# Side-chain swaps in a minibinder for a Bacillota nuclease domain protein

The target, a PD-(D/E)XK nuclease domain-containing protein from Bacillota: MSPGGKGTKTGAFWEQVIKPVLEIHYSGLFQTHVPVGNQLFGATYYADFVVQDDTGGIIVSAKWQQVRGTAEQKLLYEIASLISIIRNSDKYRKAYVVLGGTGFSRGARSFLLHNKHLEVLADGYLVEVISLEDFLARANRGEL

The starting minibinder, 85 residues long: DHELRREIRRLYRLARRSGRIEEAIRVLFRALEPKVDQLMEAARRRRRRRRRRHRDDDDDEEEIRRLEEQIRMLVRAIIYLNQQQ

Predicted complex (target, then binder):
Amino acid sequence: MSPGGKGTKTGAFWEQVIKPVLEIHYSGLFQTHVPVGNQLFGATYYADFVVQDDTGGIIVSAKWQQVRGTAEQKLLYEIASLISIIRNSDKYRKAYVVLGGTGFSRGARSFLLHNKHLEVLADGYLVEVISLEDFLARANRGEL
Amino acid sequence: DHELRREIRRLYRLARRSGRIEEAIRVLFRALEPKVDQLMEAARRRRRRRRRRHRDDDDDEEEIRRLEEQIRMLVRAIIYLNQQQ
């Protein structure tokens, strides 16, 4: 049988960095490794976290890039998939894409953190790209 | 790990005395980032060795546990300083 659950045990960034903050400020209000819908090309999207509030679920996707490569190119596809998932469901009101690591190129980091997908993707406001530092600060205030 | 704990306590004292809490948080994030990189790489090495069915190598497991502990300490320090703002 193939080893490995869905990869959550090897996801050091979300498990060791993001999850502890949610356990303090959103205890009992979040789930991990949640199938939230389908990506644009049909594959199931598993969210790292879904945080519940009184108006709907908040999808949280943690992205850590160690080495420059094609991962940053895939983030626009992921953002578009999240927009589609939110638009096609009554369960979720927004998504955060949380960026960590030093492997993003300067151009990609600038594009993503300035949320320039808003300029090229319809309904882009449904997805917020945010730095790890800013995400943790917002979560600590209970303001996700 | 005693050294990391000591450094964190030093940052707490400096942040309290100077009022420069955001600077201390930035220092903690700069310390955190390479440890997350190292942990992810160590986890990849462990998966490769398990697939090859080599004899157990406790060095991988000990490295991972050490990195997880260090990351946990740094994250808790960041949370604490954010609450002081």
């Amino acid at each position: 049988m193939s080893p490995g659950g869905k990869g959550t045990k090897t996801g050091a960034f979300w498990e060791q960095v993001i999850k502890p903050v949610l356990e303090i400020h959103y205890s009992g209000l979040f789930q991990t490794h949640v199938p939230v819908g389908n990506q644009l090309f049909g594959a199931t999207y598993y969210a790292d976290f879904v945080v519940q509030d009184d108006t709907g679920g908040i999808i949280v996707s943690a992205k850590w890039q160690q080495v420059r490569g094609t991962a940053e190119q895939k983030l626009l596809y992921e953002i578009a998939s999240l927009i589609s998932i939110i638009r096609n469901s009554d369960k979720y009101r927004k998504a955060y894409v949380v960026l960590g690591g030093t492997g993003f190129s300067r151009g990609a980091r600038s594009f993503l953190l300035h949320n320039k997908h808003l300029e090229v993707l319809a309904d882009g406001y449904l997805v917020e790209v945010i730095s790890l530092e800013d995400f943790l600060a917002r979560a600590n205030r209970g303001e996700l | 790990d005693h050294e990391l704990r000591r450094e964190i306590r030093r940052l707490y004292r400096l942040a309290r005395r100077s009022g420069r809490i955001e600077e201390a948080i930035r220092v903690l994030f700069r310390a955190l980032e390479p440890k997350v990189d190292q942990l992810m790489e160590a986890a990849r090495r462990r998966r490769r060795r398990r697939r090859r069915r080599h004899r157990d190598d406790d060095d991988d497991e000990e490295e991972i546990r050490r990195l997880e502990e260090q990351i946990r300490m740094l994250v808790r320090a960041i949370i604490y300083l954010n609450q002081q703002q």

The site is mostly helical. The binder's second helix lies against target Phe13, Leu132, Glu133 and Leu136, and reaches Trp64 on a strand and Gln66 in a loop. Its third helix follows target Gln16, Val17, Val21 and Ile24.

Each candidate makes one swap in the parent, the best binder so far, and is compared with it. All structures and binding effects here are computed and would need confirming by experiment.

## 1. Gln83→Leu

Is binding to the target preserved in the Gln83→Leu candidate?

Prediction: Yes, it should be essentially preserved. Neither side chain at this third-helix position makes lasting contact with the target, which may be why the swap matters little. The parent keeps Gln83.

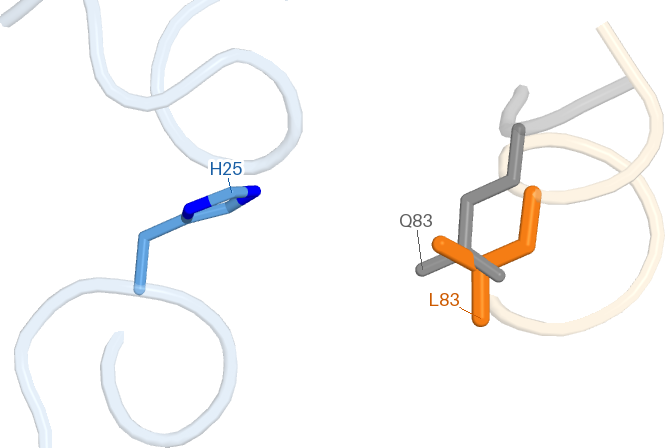
Gln83→Leu, with the old side chain in gray, the new one in orange and target His25 in blue. The close-ups each come from a single predicted structure, whose polar contacts are dashed; the text goes by what most predictions agree on, which may be fewer bonds.

## 2. Val36→Tyr

If Val36→Tyr were adopted, would it be worth keeping?

Prediction: No, modelled binding declines. Val36, on the second helix, nestles against target Phe13 and Trp64. The tyrosine candidate cannot be placed reliably, perhaps because those rings leave too little room for another.

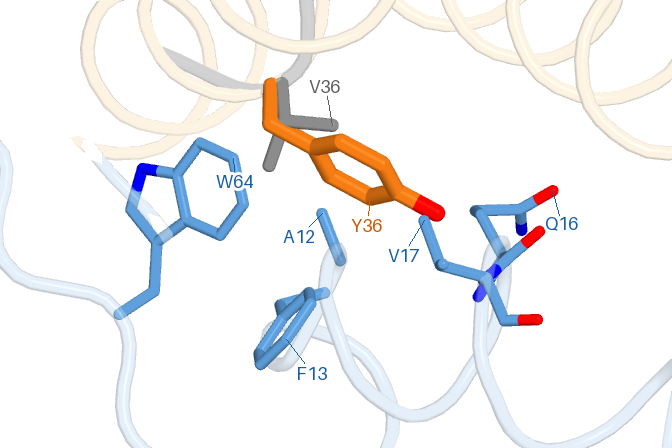
Val36→Tyr overlaid on the parent's pose, with target Phe13, Val17 and Trp64.

## 3. Ile79→Glu

Would you expect Ile79→Glu to help this binder engage the target?

Prediction: No, it should hinder engagement. Ile79, on the third helix, rests on target Val21 and Ile24. Glutamate yields no dependable complex, plausibly because burying a charge against these nonpolar residues is costly.

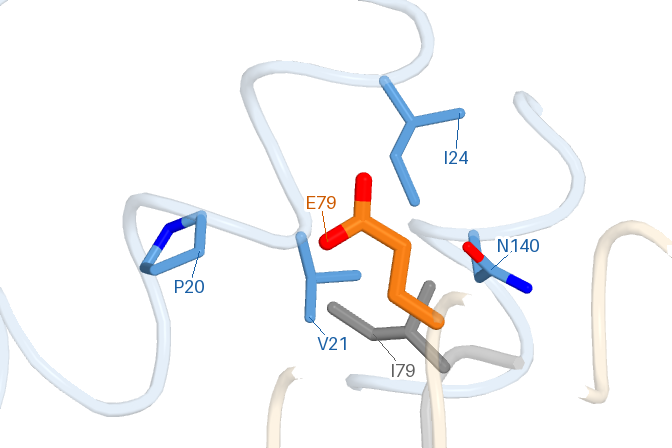
Ile79→Glu with target Pro20, Val21, Ile24 and Asn140.

## 4. Leu39→Glu

Is binding lost with Leu39→Glu?

Prediction: Binding is expected to decline. Leu39, on the second helix, only grazes target Gln16, yet glutamate leaves the binder's placement uncertain. So faint a contact does not explain the result.

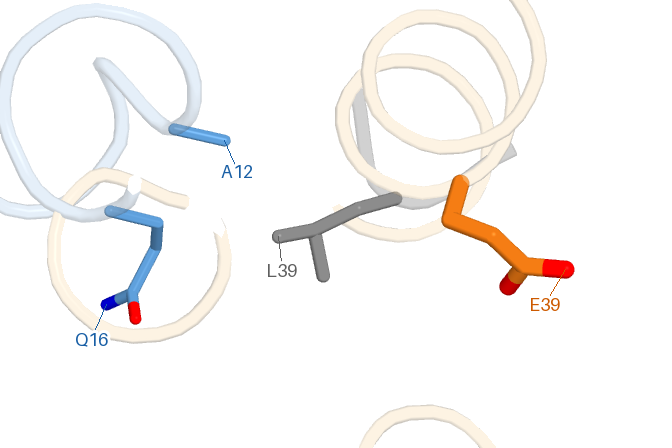
Leu39→Glu overlaid on the parent's pose, with target Ala12 and Gln16.

## 5. Glu33→Arg

Is binding preserved in the Glu33→Arg candidate?

Prediction: No, computed binding is reduced. Glu33, on the second helix, lies against target Trp64. Arginine is longer and reverses the charge. Either change could be responsible, and there is no trustworthy structure to tell them apart.

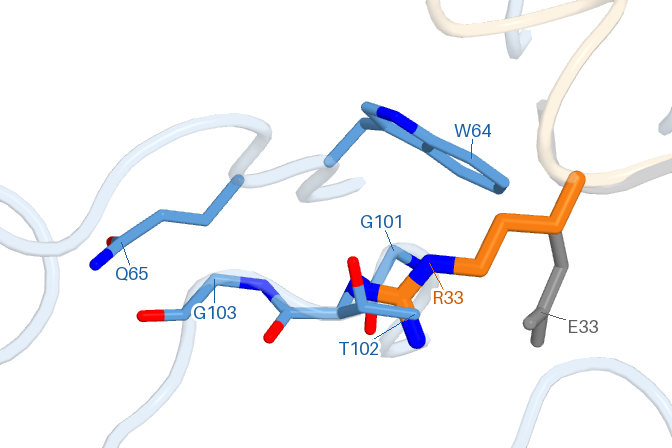
Glu33→Arg superimposed on the parent's pose, with target Trp64, Gln65 and Thr102.

## 6. Ile79→Leu

If Ile79→Leu were adopted, would it be worth keeping?

Prediction: Yes, modelled binding improves. Leucine retains the contact with target Val21, gives up Ile24 and meets Asn140, where a backbone hydrogen bond also forms. Moving the branch point outward seems to improve the fit while keeping the position nonpolar. This candidate becomes the parent.

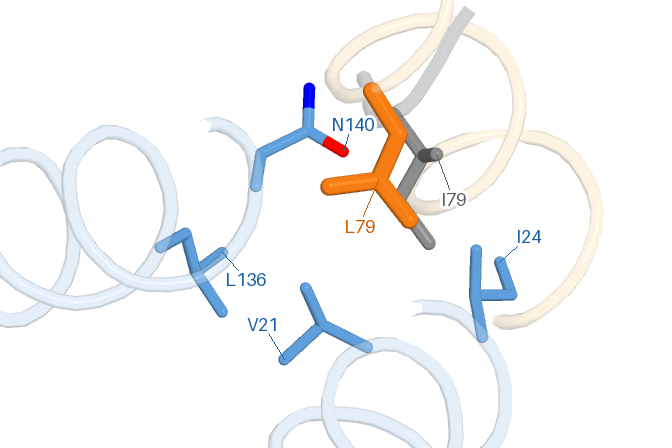
Ile79→Leu with target Val21, Ile24, Leu136 and Asn140.

## 7. Glu68→Tyr

Would you expect Glu68→Tyr to help the binder engage?

Prediction: No, it should hinder engagement. Glu68, on the third helix, touches target Gln16. Tyrosine keeps that contact and adds Ala12, so the contacts alone do not account for the decline. A flexible, charged side chain may suit this spot better than a ring.

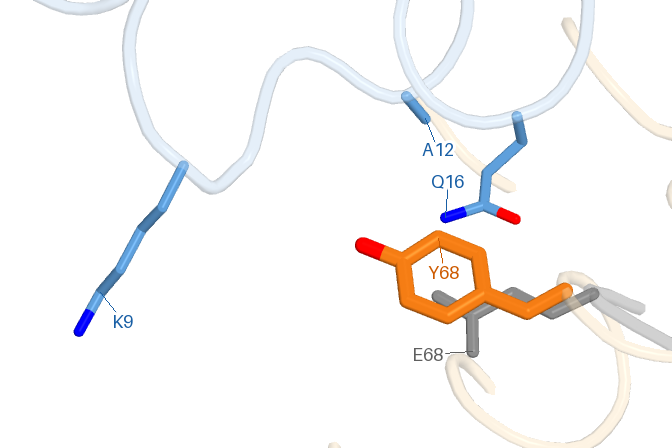
Glu68→Tyr with target Lys9, Ala12 and Gln16.

## 8. Val36→Ala

Is binding lost with Val36→Ala?

Prediction: Yes, predicted binding falls sharply. No clear bound arrangement emerges, and alanine is probably too small to fill valine's space against target Phe13 and Trp64. Together with the tyrosine result, this suggests a narrow tolerance for size.

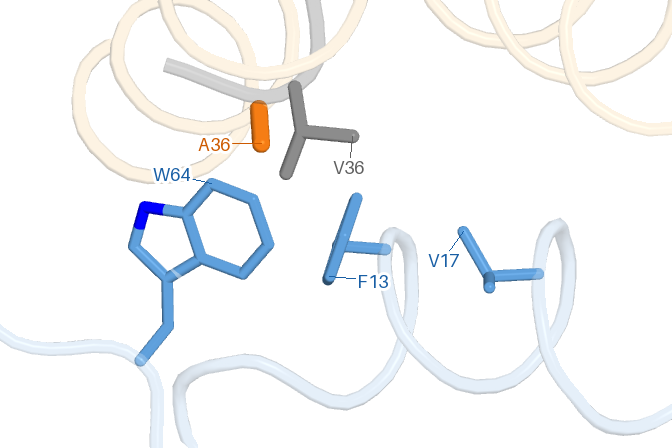
Val36→Ala with target Phe13, Val17 and Trp64.

## 9. Met40→Trp

Is binding preserved in the Met40→Trp candidate?

Prediction: No, it is expected to weaken. Met40, on the second helix, leans on target Trp64. With tryptophan the docking is uncertain. A bulky, rigid ring may be unable to settle where flexible methionine does.

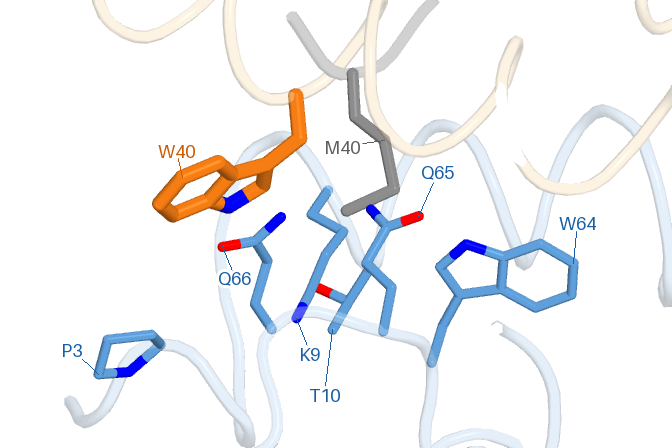
Met40→Trp with target Lys9, Thr10, Trp64 and Gln66.

## 10. Glu33→Arg

If Glu33→Arg were adopted alongside Leu79, would it be worth keeping?

Prediction: No, computed binding drops steeply. The parent's glutamate still meets target Trp64, and arginine again gives no reliable placement. The swap on the third helix apparently does nothing to accommodate it.

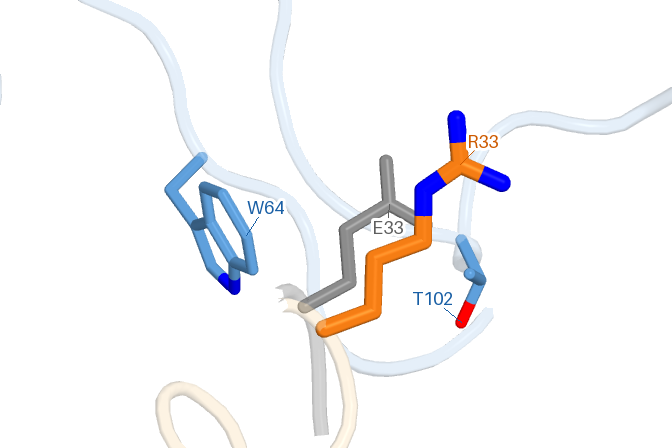
Glu33→Arg laid over the parent's pose, with target Trp64 and Thr102.

## 11. Glu33→Leu

Would you expect Glu33→Leu to help the binder engage?

Prediction: No, it should greatly hinder engagement. Leucine might seem a natural partner for target Trp64, but no convincing complex results. Since an uncharged replacement also fares badly, arginine's positive charge is unlikely to be the whole explanation at this position.

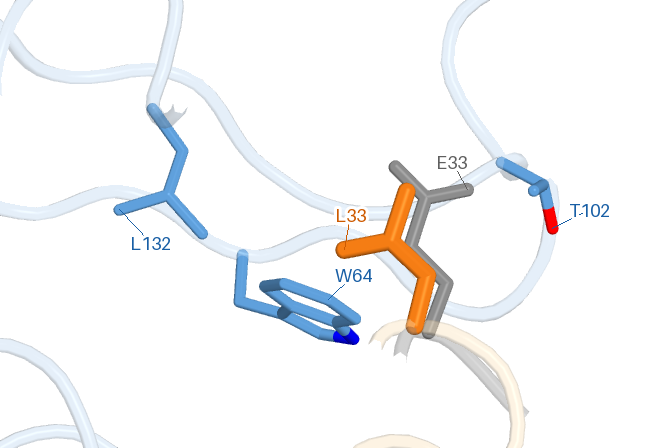
Glu33→Leu with target Trp64, Thr102 and Leu132.

## 12. Leu39→Ile

Is binding lost with Leu39→Ile?

Prediction: No, it should be preserved. In this parent Leu39 just brushes target Ala12, and isoleucine sits more firmly against it without a clear benefit. The position appears to tolerate a change of nonpolar shape better than a negative charge. Leu39 stays.

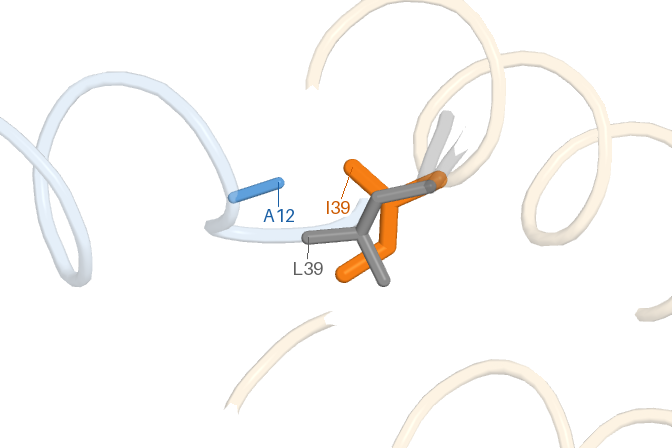
Leu39→Ile with target Ala12.

## 13. Met40→Ser

Is binding preserved in the Met40→Ser candidate?

Prediction: No, modelled binding is reduced. The binder's position becomes doubtful, and short, polar serine probably cannot cover target Trp64 as methionine does. Both a larger and a smaller residue thus fall short here.

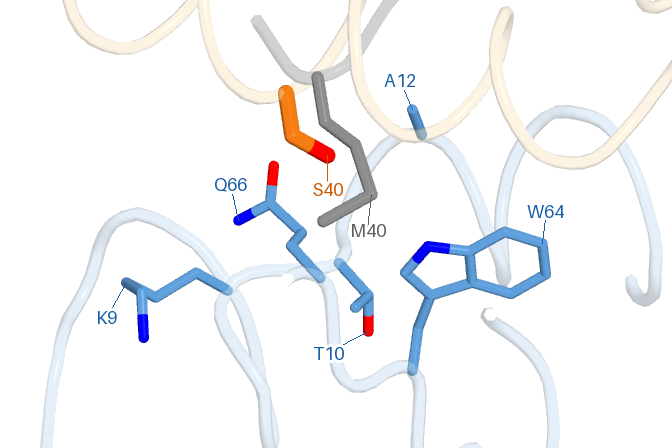
Met40→Ser with target Thr10, Ala12, Trp64 and Gln66.

## 14. Arg76→Tyr

If Arg76→Tyr were adopted, would it be worth keeping?

Prediction: Yes, computed binding improves greatly. Arg76, on the third helix, has no consistent partner on the target, whereas tyrosine lies against Pro20 and Ile24. Aromatic rings pair well with proline and aliphatic side chains, so covering this nonpolar patch is the likely benefit. Tyr76 joins Leu79 in the parent.

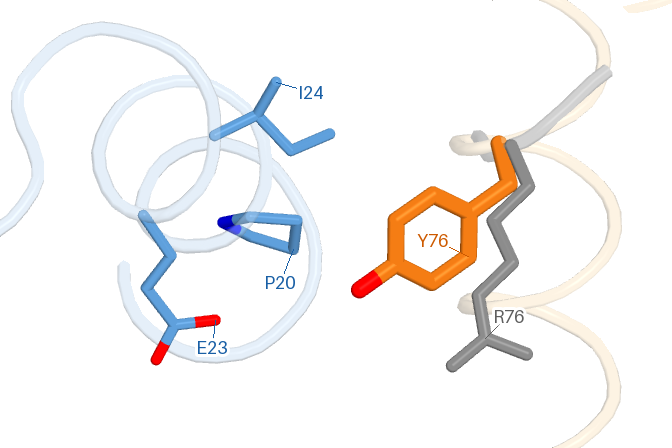
Arg76→Tyr with target Pro20, Glu23 and Ile24.

## 15. Glu33→Leu

Would you expect Glu33→Leu to help with Tyr76 in place?

Prediction: No, it should hinder engagement severely. This time leucine does contact target Trp64, as glutamate does. Elsewhere, binder Met40 picks up target Phe13, while binder Asn82 loses target Ala137. These shifts do not readily explain so large a decline, though glutamate's charge or polarity may matter beyond its packing.

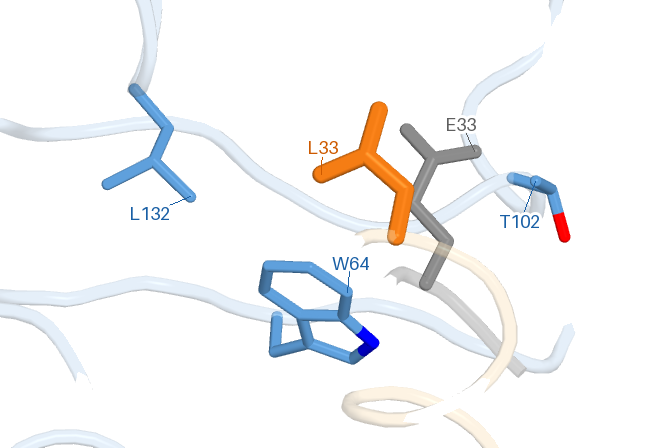
Glu33→Leu with target Trp64, Thr102 and Leu132.

## 16. Asn82→Gln

Is binding lost with Asn82→Gln?

Prediction: No, it is expected to strengthen. On the third helix, glutamine keeps asparagine's contact with target Ala137 and adds a hydrogen bond to Asn140. Its extra methylene presumably brings the amide within reach. Gln82 is carried into the parent.

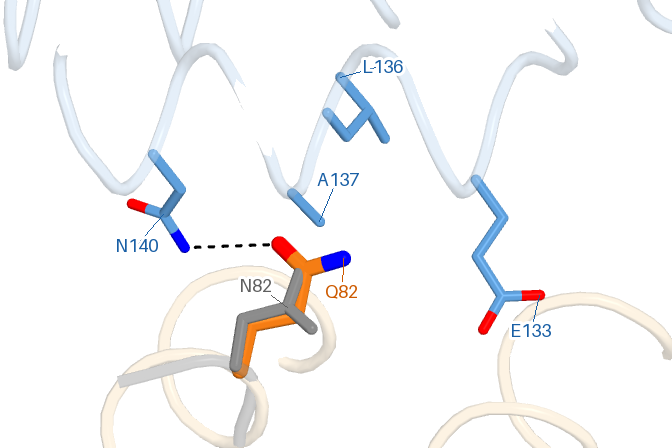
Asn82→Gln with target Glu133, Leu136, Ala137 and Asn140.

## 17. Phe29→Met

Is binding preserved in the Phe29→Met candidate?

Prediction: Yes, modelled binding barely changes. Phe29, on the second helix, spans target Leu132, Glu133 and Leu136. Methionine lets go of Leu136, while binder Ile25 gains a contact with target Glu133 that may compensate. The parent keeps Phe29.

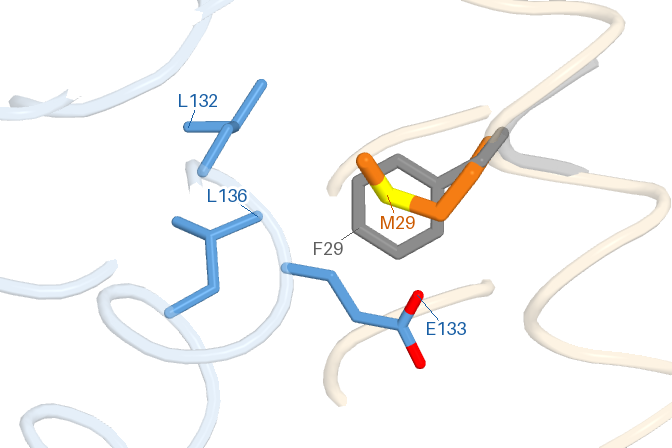
Phe29→Met with target Leu132, Glu133 and Leu136.

## The resulting design

The best design carries Ile79→Leu/Arg76→Tyr/Asn82→Gln and is predicted to bind far better than the starting minibinder.

Its sequence: DHELRREIRRLYRLARRSGRIEEAIRVLFRALEPKVDQLMEAARRRRRRRRRRHRDDDDDEEEIRRLEEQIRMLVYAILYLQQQQ

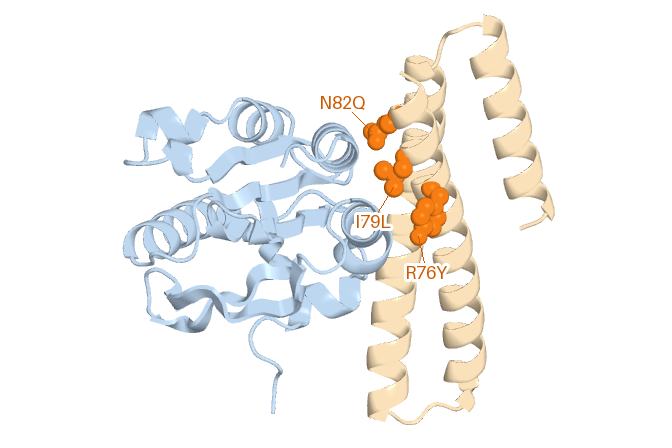
The whole final complex, with the target in pale blue, the binder in pale orange and the swapped side chains Tyr76, Leu79 and Gln82 as orange spheres.

## What does this target want from a binder?

Around target Trp64 and Phe13, the predictions favor the second helix's original residues: glutamate at binder position 33, compact, nonpolar valine at 36 and flexible methionine at 40. Binder Asp37 and Arg44 hydrogen-bond to target Trp64 and Gln66 respectively, though no swap tests their importance. Binder positions 29 and 39 each accept a nonpolar alternative.

The predicted gains lie on the third helix: an aromatic tyrosine at 76 over target Pro20 and Ile24, leucine at 79 against target Val21 and Asn140, and an amide at 82 long enough to reach that same asparagine. In the final complex binder Gln83 also hydrogen-bonds to target Asn140, so its early tolerance of leucine may no longer hold.

The predictions argue against glutamate at binder positions 39 and 79, much larger or smaller side chains at 36 and 40, tyrosine at 68, and trading Glu33 for a positive or nonpolar residue.